# Nanobody design against a bacterial CHC2 zinc finger domain-containing protein

The target, a bacterial CHC2 zinc finger domain-containing protein: MARIPDSEIERLRVEVSLARLVEASGVKLVQRGAEMVGACPFHADDTPSLSVSVAKNLFRCFGCDAGGGPIDWMMKREGVSFRHAVELLR

The starting nanobody, numbered sequentially along the chain: EVKLVESGGGLVQPGGSLRLSCAASGSISDPYLEGWYRQTPGKQRDLVADIESNGSTDYGDSVKGRFTISRDNTKNTVYLQMNSLKPEDTAVYYCYGIYFMARQYWGQGTQVTVSS

All structures and effects on binding described here come from computation, not experiment.

## Trial 1: Y99D

Basically, Y99D pushes predicted binding downward. The binder's Y99, in CDR3, only grazes target D72, yet with aspartate there the complex cannot be modelled reliably. A carboxylate near D72 may be repelled, or the ring may help support the loop. The starting design remains the parent.

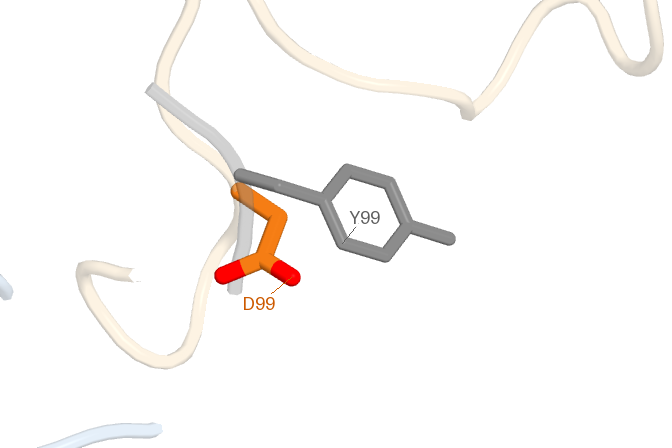
Y99D, with the old side chain gray and the new one orange; target residues, blue in these close-ups, are too distant to be drawn. The close-ups each come from a single predicted structure, whose polar contacts are dashed; only those that persist from model to model count as bonds in the text.

## Trial 2: D30I and E34T

Together, D30I and E34T appear to improve predicted binding greatly. In CDR1, position 30 makes no lasting contact before or after. E34 lies against target S81 and F82 and hydrogen-bonds to the F82 backbone, all of which T34 gives up.

The pose shifts: the binder's L47 loses target M1 and R83, and its E52 leaves target V80. In exchange, its Y32 hydrogen-bonds to target D72 and rests against D72 and F82. The gain probably comes from this reseating, though neither change can be credited alone. Both are carried forward.

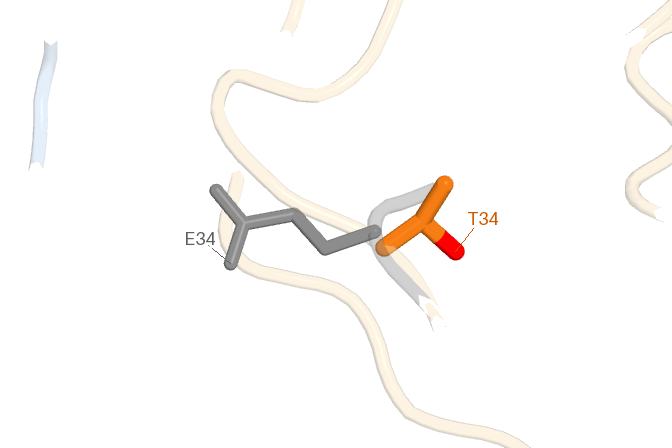
E34T, with the old binder laid onto the new pose and no target residue near enough to draw.

## Trial 3: M101E

Predicted affinity for the target after M101E: improved. The CDR3 methionine touches target L58, and its backbone hydrogen-bonds to target D72. Glutamate keeps both interactions and also lies against target G68, while the binder's W106 gains a hydrogen bond to target D6. The new carboxylate forms no salt bridge, so the benefit may lie in how the loop sits. M101E joins the parent.

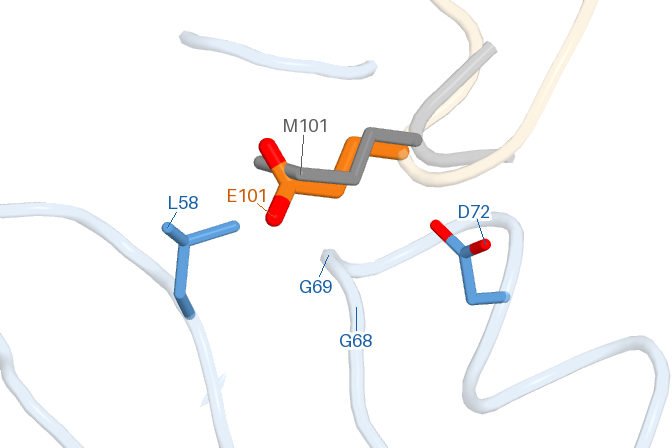
M101E beside target L58, G68, G69 and D72.

## Trial 4: Q104W

Basically, Q104W pushes predicted binding sharply downward. The binder's Q104, in CDR3, fits against D6 and I9 on a target helix and hydrogen-bonds to the D6 backbone. Tryptophan yields no trustworthy model of the complex. The rigid indole is probably too bulky for a spot that suits a slim, polar side chain.

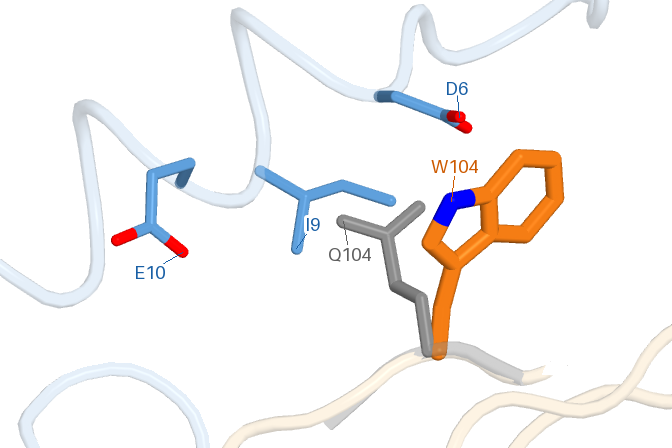
Q104W laid onto the parent's pose, near target D6, I9 and E10.

## Trial 5: Y59Q

Y59Q appears to have essentially no effect on predicted binding. The CDR2 tyrosine only brushes target R3, and glutamine finds no lasting partner. The binder's L33 picks up target R83 without evident benefit. Position 59 looks peripheral, and the parent stays.

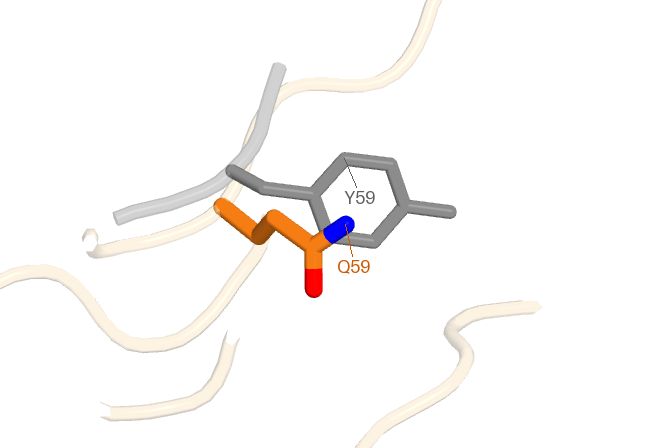
Y59Q, with no target residue close enough to draw.

## Trial 6: F100H

Predicted affinity for the target after F100H: reduced. The CDR3 phenylalanine lies across target G67 and G68, where the absence of side chains lets a flat ring approach the strand's backbone. Histidine stays against G67 and hydrogen-bonds to its backbone, but loses G68. Broad nonpolar coverage seems worth more here than the added bond.

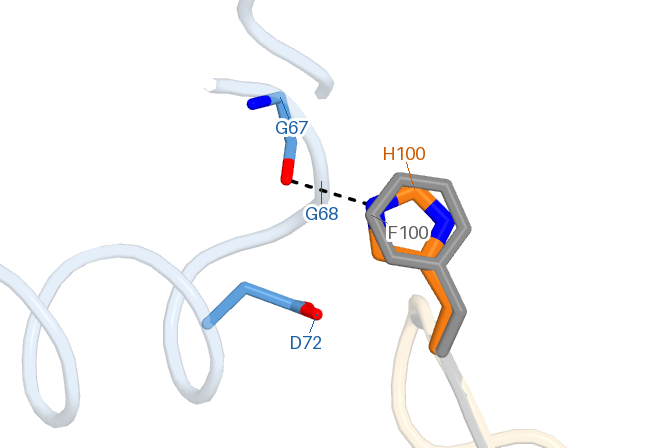
F100H with target G67, G68 and D72.

## Trial 7: N54D

Basically, N54D pushes predicted binding nowhere. Both residues merely skim target S81 from CDR2, so the added charge has little to act on. The hydrogen bond from the binder's W106 to target D6 disappears at no clear cost, suggesting that it is dispensable. The parent keeps N54.

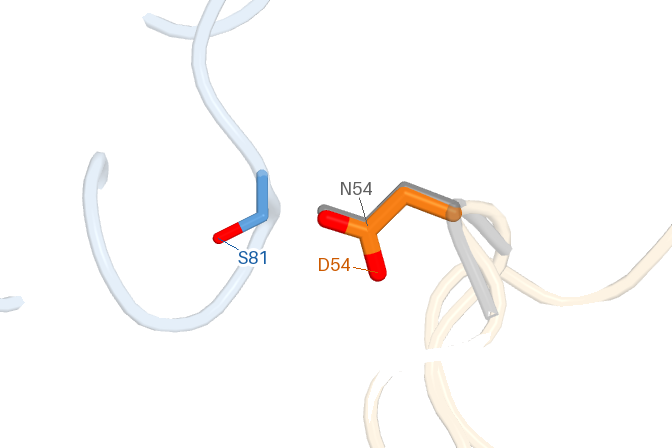
N54D next to target S81.

## Trial 8: E101G and A102S

E101G with A102S appears to impair predicted binding severely. Glycine keeps the backbone hydrogen bond to target D72 and adds one to target R13, but gives up L58 and G68.

The binder's A102 nestles among target R13, I71 and F82. Serine hydrogen-bonds to D72 but loses F82. The new polar bonds apparently cannot replace the lost packing, though this trial alone cannot divide the cost between the changes.

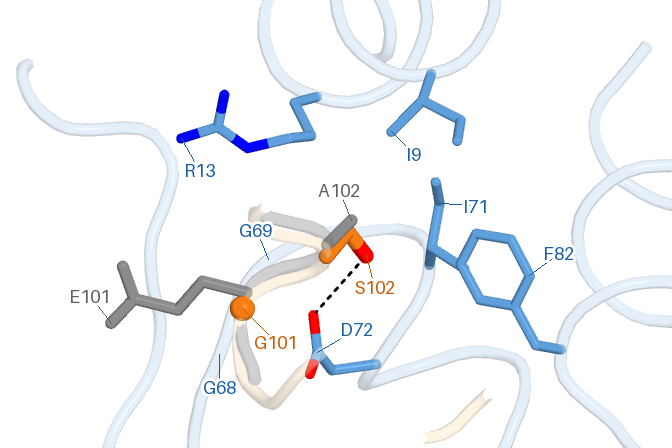
E101G and A102S among target R13, G68, I71, D72 and F82.

## Trial 9: E101F

Predicted affinity for the target after E101F: greatly reduced. Phenylalanine still touches target L58 and G68, and its backbone bonds to target D72 and now R13. Farther along the binder, Q104 and W106 lose their hydrogen bonds to target D6. The ring may nudge the loop out of register, but the local contacts do not explain so large a drop.

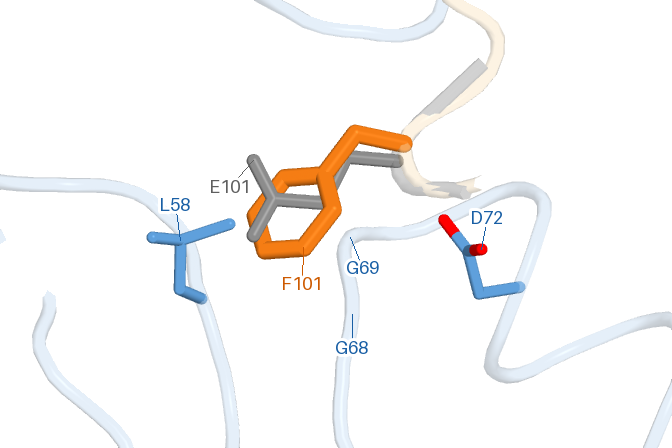
E101F beside target L58, G68, G69 and D72.

## Trial 10: E101G

Basically, E101G on its own pushes predicted binding downward. The backbone bond to target D72 survives, but nothing is left to reach target L58 and G68, and glycine may loosen the loop. The binder's Q104 and W106 also lose contacts with target D6. The drop is smaller than in trial 8, which suggests that A102S carries a cost of its own there.

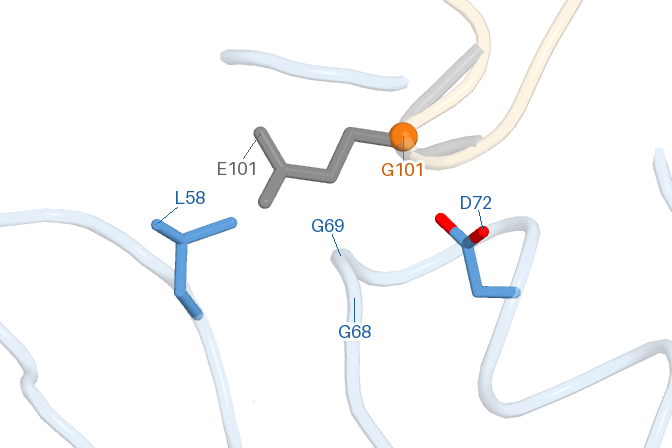
E101G with target L58, G68, G69 and D72.

## Trial 11: Y59F

Y59F appears to leave predicted binding much as it is. Removing the hydroxyl ends the faint contact with target R3, and the bond between the binder's W106 and target D6 again goes without a clear penalty. As with glutamine, position 59 seems to contribute little. The parent is unchanged.

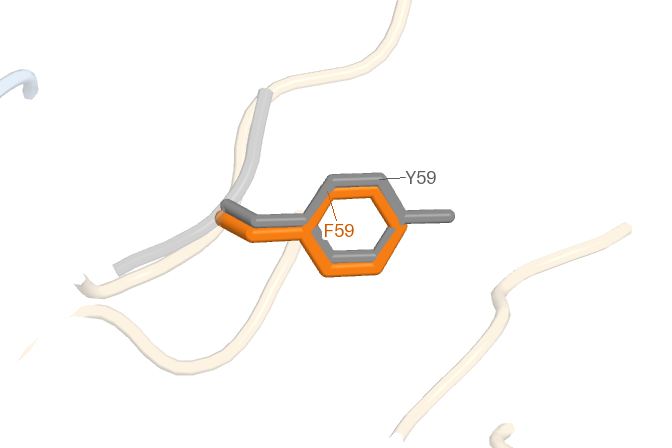
Y59F, with no target residue within drawing range.

## Trial 12: Y32H and R103T

Predicted affinity for the target after Y32H and R103T: reduced. In CDR1, histidine keeps the hydrogen bond to target D72 and the contacts with target M75 and F82, but no longer lies snugly against D72.

In CDR3, threonine removes a positive charge close to target R13, which ought to help, but hardly reaches that residue. The smaller ring or the loss of the long arginine could be responsible; the pair does not tell us which.

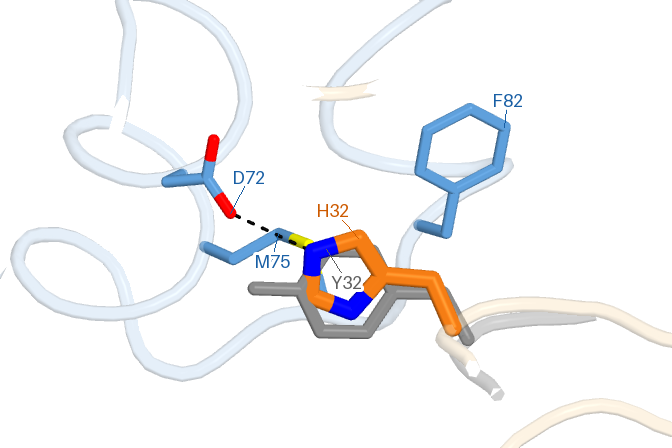
Y32H against target D72, M75 and F82.

## Trial 13: F100L and E101D

Basically, F100L with E101D pushes predicted binding far downward. In the parent, these CDR3 neighbours cover target L58, G67 and G68, while the variant has no dependable pose. Leucine lacks the flat ring, and aspartate holds its charge closer to a backbone that bonds to the acidic target D72. Either could plausibly unsettle the loop.

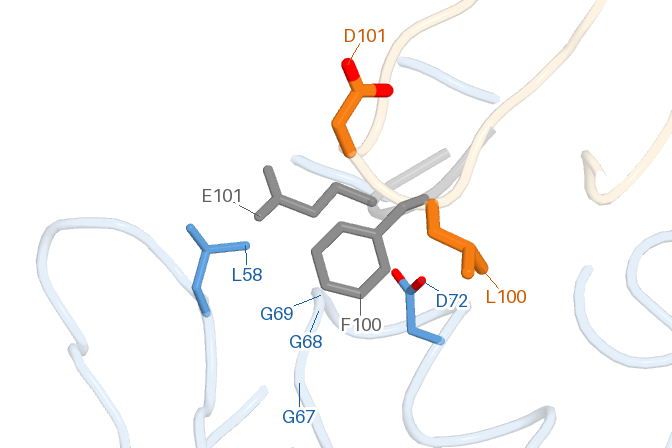
F100L and E101D laid onto the parent's pose, near target L58, G67, G68 and D72.

## Trial 14: A102T

A102T appears to impair predicted binding severely. Threonine keeps alanine's contacts with target R13, I71 and F82 and even adds I9. However, the binder's Q104 loses both its packing against target D6 and its bond to that backbone. I suspect the recess has room for little more than a methyl group, so a branched side chain displaces the adjoining loop.

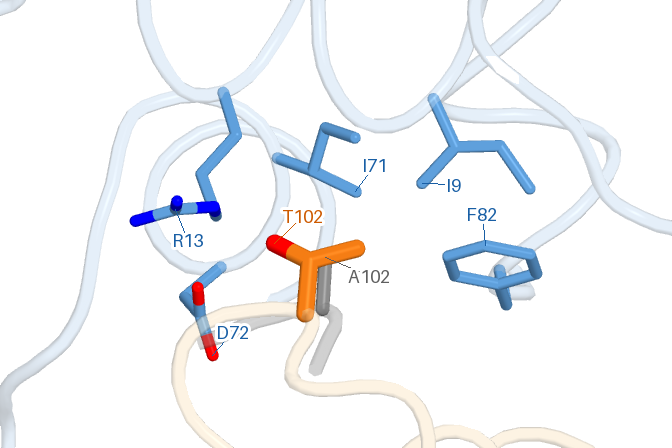
A102T among target I9, R13, I71, D72 and F82.

## Trial 15: Y32M and Q104A

Predicted affinity for the target after Y32M and Q104A: greatly reduced. The nanobody adopts a different pose. M32 touches target G68 in place of tyrosine's partners D72, M75 and F82. A104 leaves target D6 and I9 and forms a backbone-to-backbone hydrogen bond with target D65. Both original side chains probably help fix the orientation, but their separate shares are unknown.

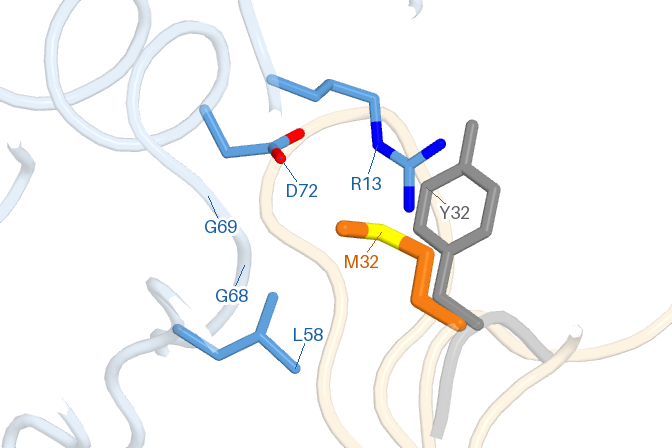
Y32M, with the old binder laid onto the new pose, near target R13, L58, G68 and D72.

## Trial 16: Y96D

Basically, Y96D pushes predicted binding downward. At the base of CDR3, tyrosine lightly touches target D6 and I9, whereas aspartate forms a salt bridge with target R3. Meanwhile, the binder's A102 loses target R13, its E52 loses the bond to the target R83 backbone, and its Q104 bonds to target D6 itself instead of that residue's backbone. The salt bridge seems not to repay this rearrangement.

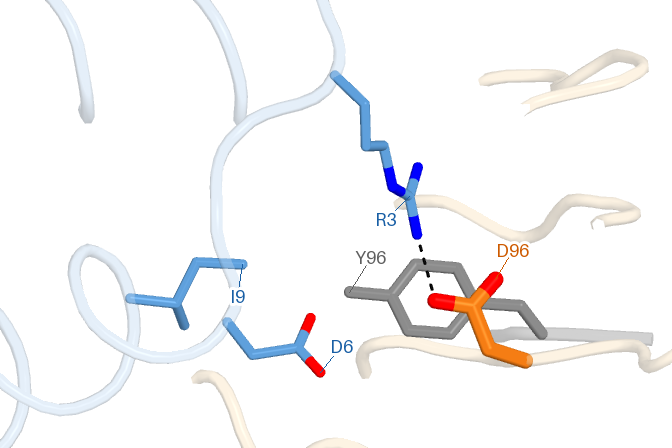
Y96D near target R3, D6 and I9.

## Trial 17: N54Q and A102V

N54Q with A102V appears to impair predicted binding heavily. Glutamine makes fuller contact with target S81, and valine still meets target R13, I71 and F82. But the pose shifts: the binder's Y37 and Y96 meet target I4, while its F100 loses target G68 and its E101 loses target L58. Given the threonine result, branching at 102 is the likelier cause, although valine is not tested alone.

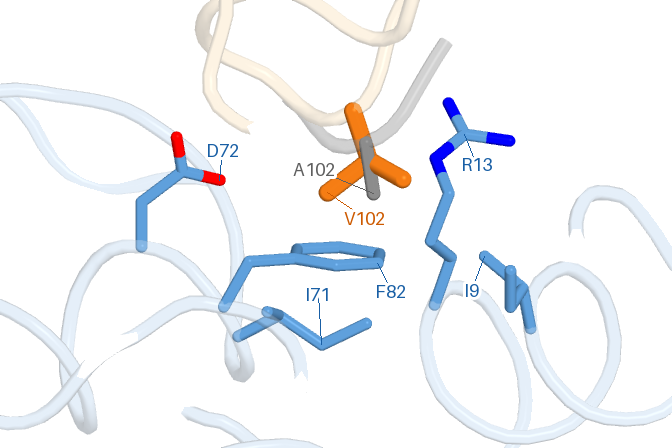
A102V among target I9, R13, I71, D72 and F82.

## What the target wants from a binder

The best design comes from trial 3. It carries D30I, E34T and M101E, and is predicted to bind far better than the start, with a confidently modelled interface.

Its sequence: EVKLVESGGGLVQPGGSLRLSCAASGSISIPYLTGWYRQTPGKQRDLVADIESNGSTDYGDSVKGRFTISRDNTKNTVYLQMNSLKPEDTAVYYCYGIYFEARQYWGQGTQVTVSS

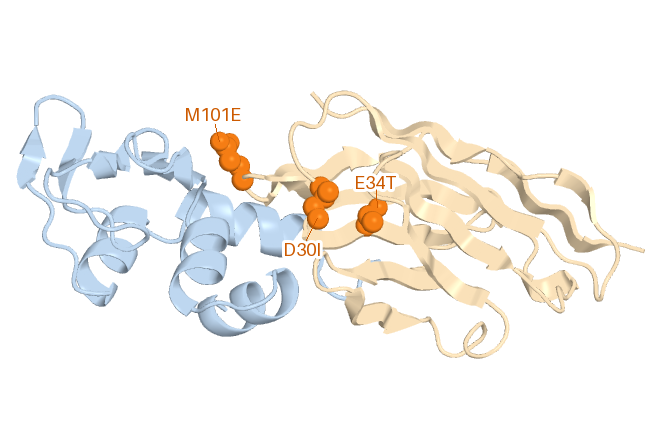
The final complex, with the target pale blue, the binder pale orange and side chains that differ from the start as orange spheres.

The predictions favor a binder centred on target I71, D72, M75 and F82. Tyrosine at binder position 32 provides both a ring for packing and a hydrogen bond to D72, while I98 adds nonpolar contact with F82. That tyrosine engages with I30 and T34 in place, so they are best kept as a pair. In CDR2, D50 and E52 form salt bridges with target R83, though neither is varied here.

In CDR3, the models prefer a flat, nonpolar ring at 100 over target G67 and G68. At 101, glutamate does best, reaching target L58 and G68 while its backbone bonds to D72. Position 102 favors a small, nonpolar alanine, and 104 a glutamine against target D6 and I9. Binder positions 54 and 59 look tolerant.

The predictions argue against branching or a hydroxyl at 102, bulky rings at 101 or 104, glycine at 101, and aspartate in place of Y96 or Y99. An extra hydrogen bond or salt bridge is not expected to help when it costs the close fit of CDR3.